# Minibinder design against a STAS domain-containing protein

The target is a STAS domain-containing protein.

Target sequence: MNNPVRTEDPSDPTPGVEAMATAPPIEFEIDEPAADAVVIRPIGDLDLLTAALLREALLPHVERSGHRVVLDLTGIGFLGSAGLSELVAANEAAAANGSTLLLVASTRAVLRPIEITGLSPLFRMFESTDAALADV

Starting binder sequence: MMSEKFKKLIEILAKRLVKLEKEGKEEEVDELEEYLEEAIEDFVREAREYLEENRDRLGIPEGIDDAELEKILREIFKRVYKKVLEEAQ

The two are predicted to dock like this:
Amino acid sequence: MNNPVRTEDPSDPTPGVEAMATAPPIEFEIDEPAADAVVIRPIGDLDLLTAALLREALLPHVERSGHRVVLDLTGIGFLGSAGLSELVAANEAAAANGSTLLLVASTRAVLRPIEITGLSPLFRMFESTDAALADV
Amino acid sequence: MMSEKFKKLIEILAKRLVKLEKEGKEEEVDELEEYLEEAIEDFVREAREYLEENRDRLGIPEGIDDAELEKILREIFKRVYKKVLEEAQ
Repeated sequence: MNNPVRTEDPSDPTPGVEAMATAPPIEFEIDEPAADAVVIRPIGDLDLLTAALLREALLPHVERSGHRVVLDLTGIGFLGSAGLSELVAANEAAAANGSTLLLVASTRAVLRPIEITGLSPLFRMFESTDAALADV
Repeated sequence: MMSEKFKKLIEILAKRLVKLEKEGKEEEVDELEEYLEEAIEDFVREAREYLEENRDRLGIPEGIDDAELEKILREIFKRVYKKVLEEAQ
């Protein structure tokens, strides 16, 4: 019984155990270094279980015309086909909305799937977020 | 849209496969075929989950067979692959 007295109604803080039990399978670090730029860094695996979460994280930003959306994939340990499909879809959505998707990809776990599928030319790819932000 | 994402990915993979085969890059062909197997398995699971969640709305009987879905997706890939191969000649 970690919290035997939990009678406060409007702000019931149940930290600790419940927070750990509801942790998502993938985390996102988001930074807005400029008014027209966002850096989104997913941490975990991009696969069937997490592809929709990536889409949800990207959608509000790729829909903003004139925006640079930097997707920093350096925290991704596995890029499966579902994740790759979401990257293709995000790139198309950005183009359709007048925004730009910029990928930061430097690890084999991310680069190899993109290379073997022949998709490298589709994406604007960089080795670091600094490089991606400097290009445009 | 699951079917649109699948169709697009399959076109990409088929074009890449034909290109690698023409260049004689056997190791890359093997690696891409393993990636294709993963992609098919992922789309089978996604298709089955969609149908299960929408069974009542779509009027579909219970128990969609994964093997049947896999057969359908492989047939789609074979048709796209043939078309790409013929166009590359």

All structures and effects here come from computation, not from experiment.

## The surface from target Ser81 to Thr117

In trial 1, our model estimates that A39Y greatly diminishes binding. Binder Ala39, on helix 2, only grazes target Ser81, and the tyrosine variant cannot be placed reliably on the target. There may be too little room for a ring, though no new contacts are available to confirm this. The starting design remains the current lead.

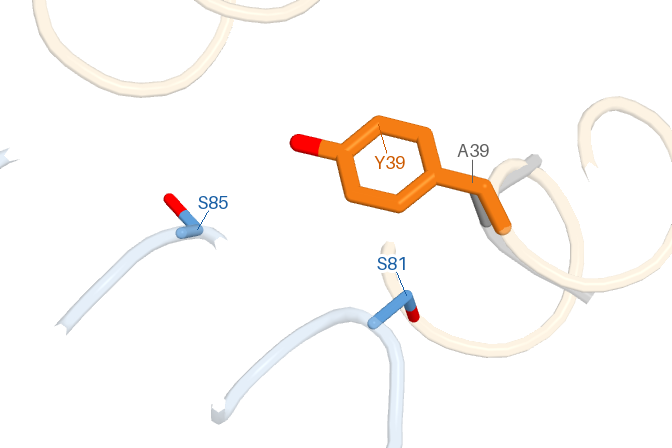
A39Y beside target Ser81 and Ser85, with the old side chain in gray, the new one in orange and target residues in blue. Here and below, any dashes link polar atoms that lie close in one sampled model; the discussion ignores those that don't recur across predictions.

Trial 2 assesses Y35T; the binder is predicted to underperform the current lead. Binder Tyr35, on helix 2, lies against target Ser81, Leu84 and Thr117 and hydrogen-bonds to the backbone of Gly80 and Ser81. Threonine only brushes target Ser81, Ile116 and Thr117, and is probably too short to span this patch. Tyrosine stays.

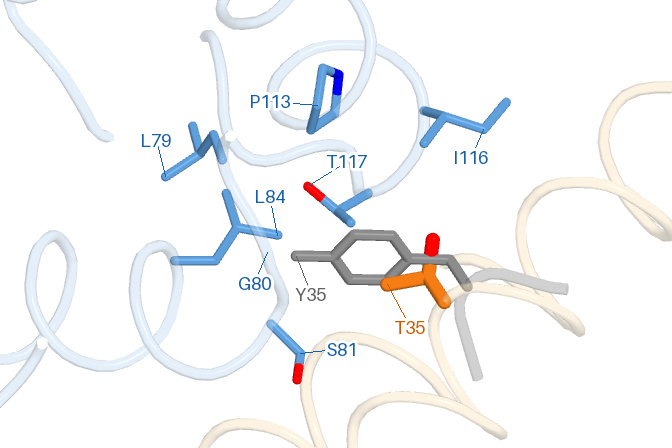
Y35T among target residues including Gly80, Ser81, Leu84 and Thr117.

What L13A+R16L+E28D produces in trial 3 is much weaker predicted binding, and it is dropped. In the current lead, binder Leu13 touches target Thr117, binder Glu28 touches target Ile116, and binder Arg16 hydrogen-bonds to the target backbone at Glu115 and Ile116. The variant has no dependable bound structure. Leucine cannot make arginine's side-chain hydrogen bonds and alanine offers little surface, but no single replacement can be blamed.

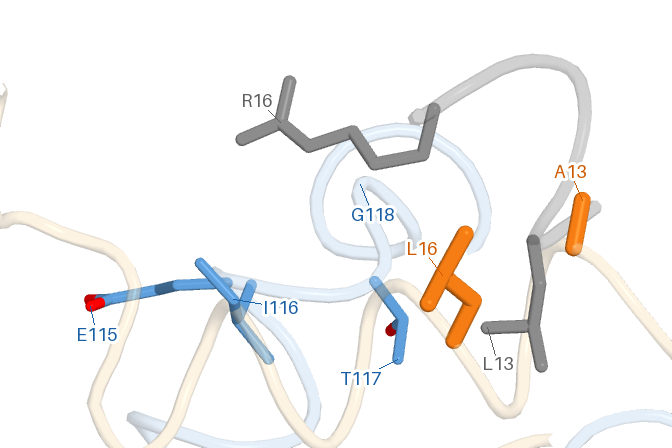
R16L and L13A laid onto the earlier design's pose, beside target Glu115 through Gly118.

The status of Y35F, in trial 4, is improved predicted affinity, and it becomes the current lead. Binder Phe35 gives up both backbone hydrogen bonds, but its ring still covers target Ser81, Leu84 and Thr117 and also rests against Gly80. Together with the threonine result, this suggests that the ring is what matters. A partly buried hydroxyl can cost more in lost contact with water than its hydrogen bonds repay.

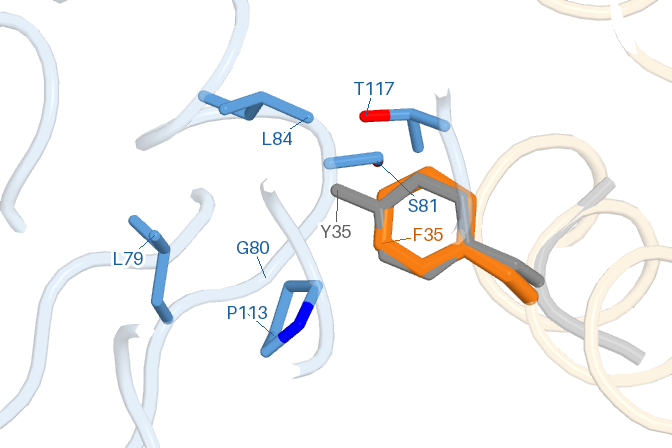
Y35F among target residues including Gly80, Ser81, Leu84 and Thr117.

In trial 5, our model estimates that R16Q+E46V boosts binding, and both replacements are carried forward. On helix 1, binder Gln16 keeps the hydrogen bond to the backbone of target Ile116, loses the one to Glu115, and fits along Ile116, Thr117 and Gly118. Binder position 46 skims target Leu48 before and after, while binder Glu38 gains a hydrogen bond to the backbone of target Ser81. A shorter, neutral donor may suit position 16, but the two replacements are not tested separately.

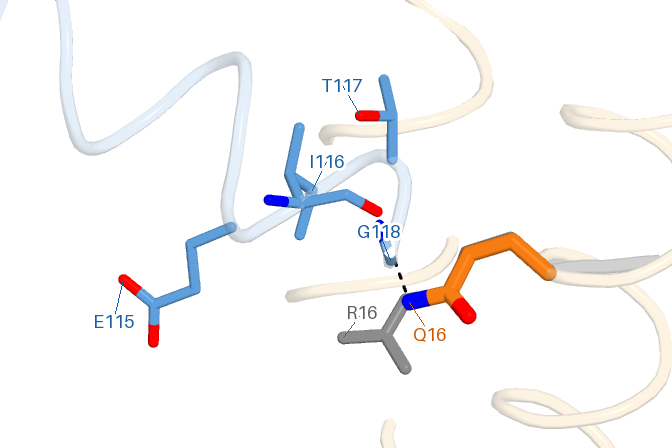
R16Q beside target Glu115, Ile116, Thr117 and Gly118.

## The patch around target Phe78 and Gly80

Trial 6 assesses L13F+F35T+E38D; the binder is predicted to fall far short of the current lead and is discarded. Binder Phe13 touches target Thr117 as leucine did. Binder Thr35, however, retains only the Thr117 contact, and the shorter Asp38 loses the hydrogen bond to target Ser81. Losing the ring probably contributes, as in trial 2, though the other replacements may add to the cost.

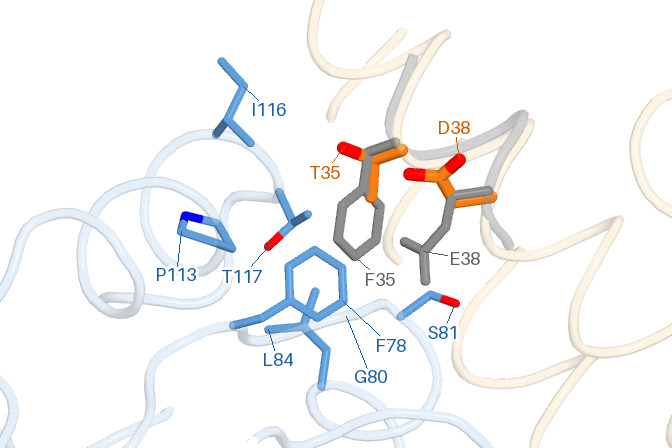
F35T and E38D near target residues including Phe78, Ser81, Leu84 and Thr117.

What K7L+E38M produces in trial 7 is essentially unaltered predicted binding, and neither replacement is kept. Binder position 7 has no lasting contact with the target in either form. Binder Met38 exchanges glutamate's hydrogen bond to target Ser81 for contact with Phe78, while still touching Gly80. The new nonpolar contact may roughly offset the lost polar one.

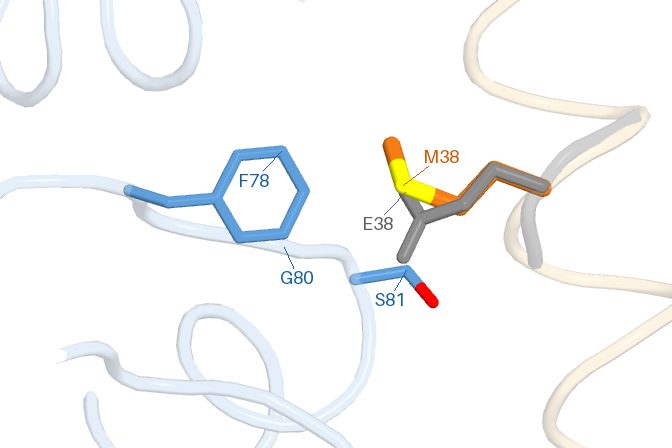
E38M beside target Phe78, Gly80 and Ser81.

The status of E38M alone, in trial 8, is predicted affinity about equal to that of the current lead. Binder Met38 again leans on target Phe78 and lacks the bond to Ser81. This supports an even trade at position 38, with no sign that K7L masks an effect in trial 7. Glutamate stays.

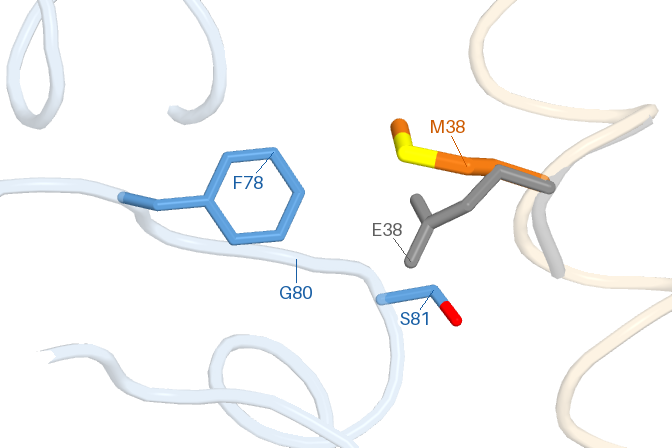
E38M with target Phe78, Gly80 and Ser81.

## The region around target Arg112 and Ile116

In trial 9, our model estimates that E28D leaves binding about the same, so it is not adopted here. Binder Asp28, on helix 2, keeps the contact with target Ile116 and adds a salt bridge to Arg112. Surface salt bridges often yield little because water already solvates both charges well, which may be the case here.

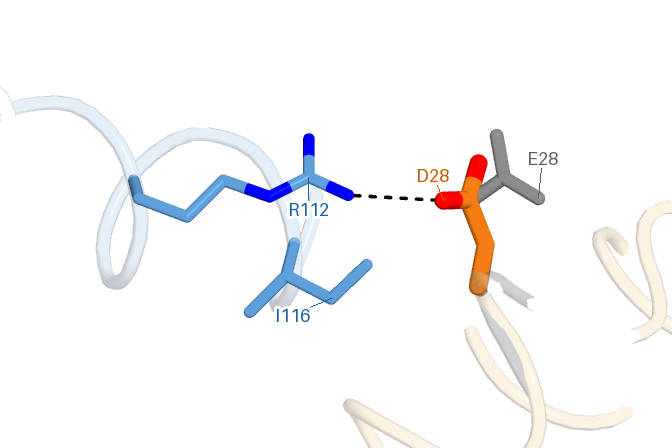
E28D beside target Arg112 and Ile116.

Trial 10 assesses E28Q+L32A+F35I; the binder is predicted to underperform the current lead by a wide margin and is set aside. Binder Gln28 still meets target Ile116, but binder Ala32 hardly reaches it, whereas leucine covered both Ile116 and Thr117. Binder Ile35 touches target Pro113 and Thr117 and lets go of Gly80, Ser81 and Leu84. A thinner hydrophobic centre is the likely cause, and contacts gained elsewhere do not compensate.

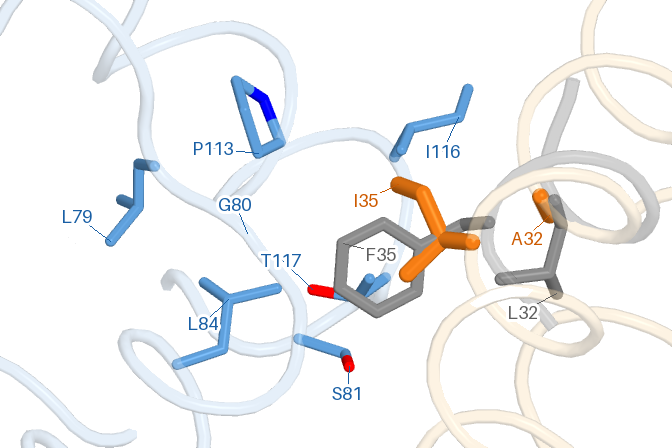
F35I and L32A near target residues including Leu84, Pro113, Ile116 and Thr117.

What L13Y+E28D+R45I produces in trial 11 is tighter predicted binding, and all three enter the current lead. Binder Tyr13 keeps the contact with target Thr117 and extends to Leu119. Binder Asp28 again pairs with target Arg112, and binder Ile45 gives target Leu48 a nonpolar partner in place of arginine. Binder Gln16 also gains a hydrogen bond to the backbone of target Glu115. Since E28D alone changes little, the gain plausibly involves position 13, position 45 or the combination.

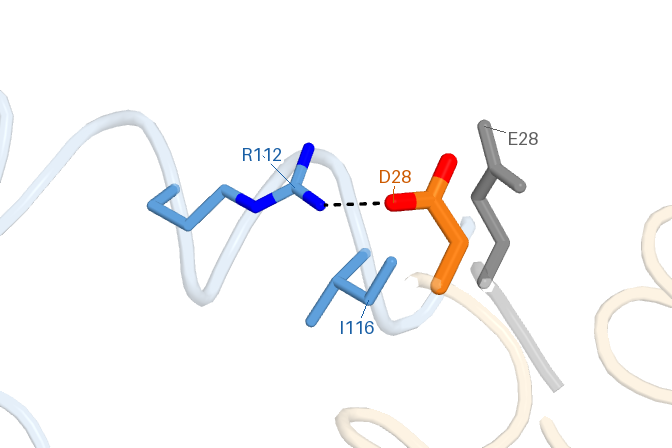
E28D with target Arg112 and Ile116.

## The binder's contact helices and the positions beyond them

The status of E52K+I64L, in trial 12, is predicted affinity retained from the current lead, and neither is kept. Binder position 52 is on helix 2 and position 64 is in a loop. Neither engages the target steadily before or after, which probably explains why even a charge reversal matters so little.

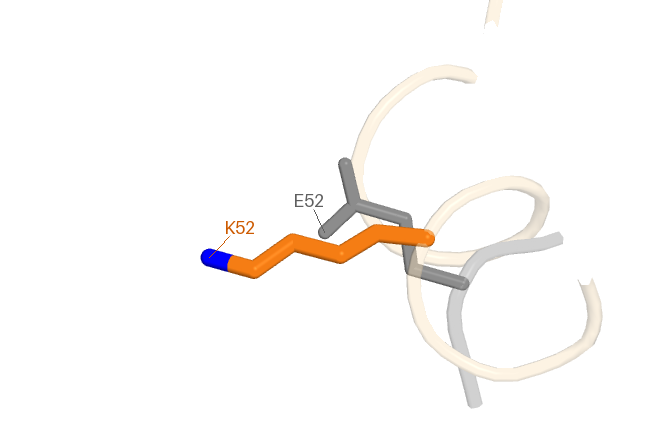
E52K, with no target residue close enough to be drawn.

In trial 13, our model estimates that L9F+Y13S+D28V sharply diminishes binding, so the current lead stands. On helix 1, binder Phe9 meets target Ser81 instead of Ser85 and Val88, and binder Ser13 loses tyrosine's hold on target Thr117 and Leu119. Binder Val28 still touches target Ile116 but cannot form the salt bridge to Arg112. Because that bridge adds little in trial 9, disrupted helix 1 packing seems the likelier cause.

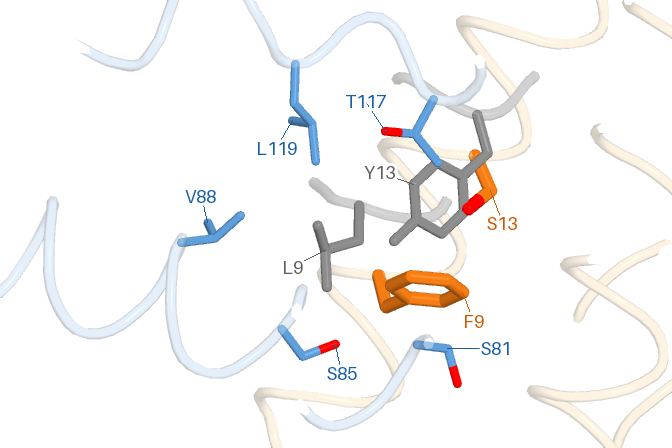
L9F and Y13S near target Ser81, Ser85, Val88, Thr117 and Leu119.

Trial 14 assesses L85K; the binder is predicted to perform like the current lead, and leucine stays. Binder position 85 lies on helix 3 and makes no persistent target contact as either residue, consistent with the lack of effect.

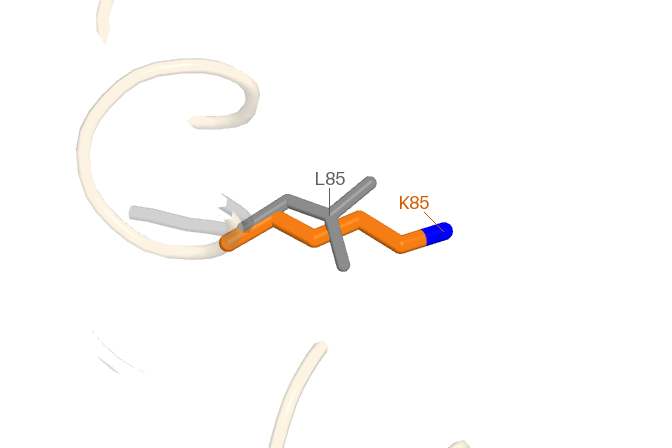
L85K, with no target residue near enough to be drawn.

What Q16I+L32F+D42N produces in trial 15 is weaker predicted binding, and it is not carried forward. Binder Ile16 touches only target Thr117, forfeiting the backbone hydrogen bonds to Glu115 and Ile116. Binder Phe32 keeps leucine's partners, while binder Asn42 bonds to target Ser81 instead of the Ala82 backbone and touches Leu48. Binder Lys8, Leu9 and Ile12 also lose contacts. Removing the donor at position 16 may loosen helix 1, although this trial does not isolate that replacement.

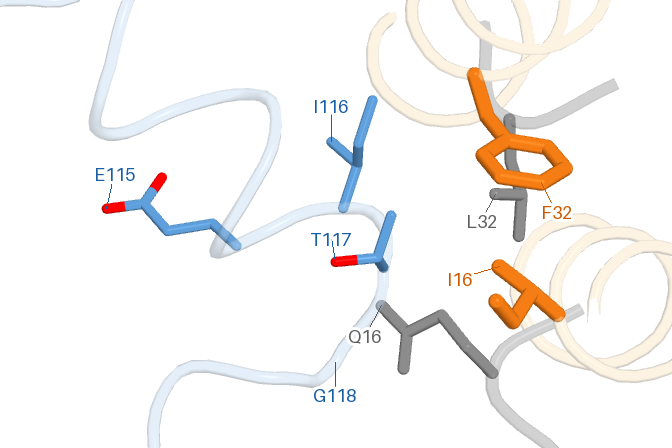
Q16I and L32F beside target Glu115, Ile116, Thr117 and Gly118.

The status of E38M+E49A, in trial 16, is roughly unchanged predicted affinity, and the current lead stays. Binder Met38 lies across target Phe78, Gly80 and Ser81 without glutamate's hydrogen bond, and binder position 49 has no stable contact either way. Binder Tyr13, Leu32 and Phe35 each shed some packing, so gains and losses appear to cancel.

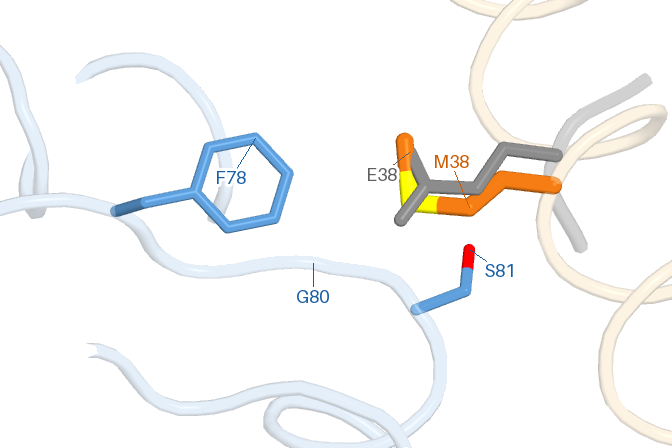
E38M next to target Phe78, Gly80 and Ser81.

## The whole interface

The best design comes from trial 11 and carries L13Y+R16Q+E28D+Y35F+R45I+E46V. It is predicted to bind far better than the starting design, with a confidently modelled interface.

Final binder sequence: MMSEKFKKLIEIYAKQLVKLEKEGKEEDVDELEEFLEEAIEDFVIVAREYLEENRDRLGIPEGIDDAELEKILREIFKRVYKKVLEEAQ

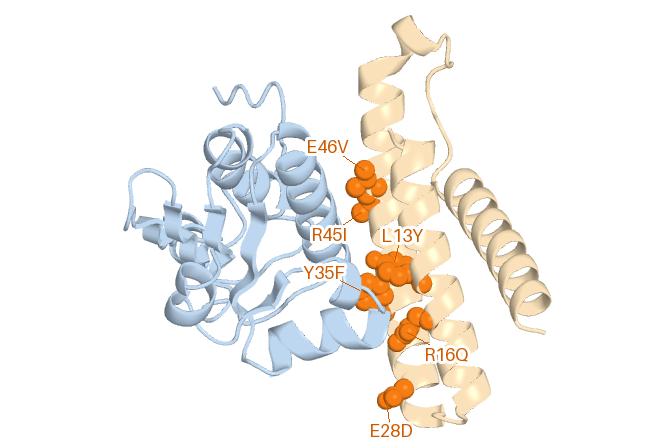
The final complex, with the target in pale blue, the binder in pale orange and side chains that differ from the start as orange spheres.

The predictions favor a hydrophobic centre that spans target Leu84, Ile116, Thr117 and Leu119. The clearest preference is for an aromatic ring at binder position 35, with phenylalanine ahead of tyrosine. Combined replacements also point to tyrosine at binder position 13, a bulky nonpolar residue such as leucine at 32, and a hydrogen-bond donor such as glutamine at 16 to meet the target backbone.

Around this centre, binder Leu9, Ile12 and Ile45 supply nonpolar contacts, and binder Asp42 bonds to the backbone of target Ala82. Binder Lys8 pairs with target Glu92, and binder Asp28 and Glu31 with target Arg112, although adding the Asp28 bridge alone brings no clear gain. Binder position 38 accepts either glutamate or methionine.

The predictions argue against tyrosine at binder position 39 and against removing the ring at 35. With less certainty, since these replacements come in groups, they also disfavor small side chains at 13 or 32 and purely nonpolar ones at 16.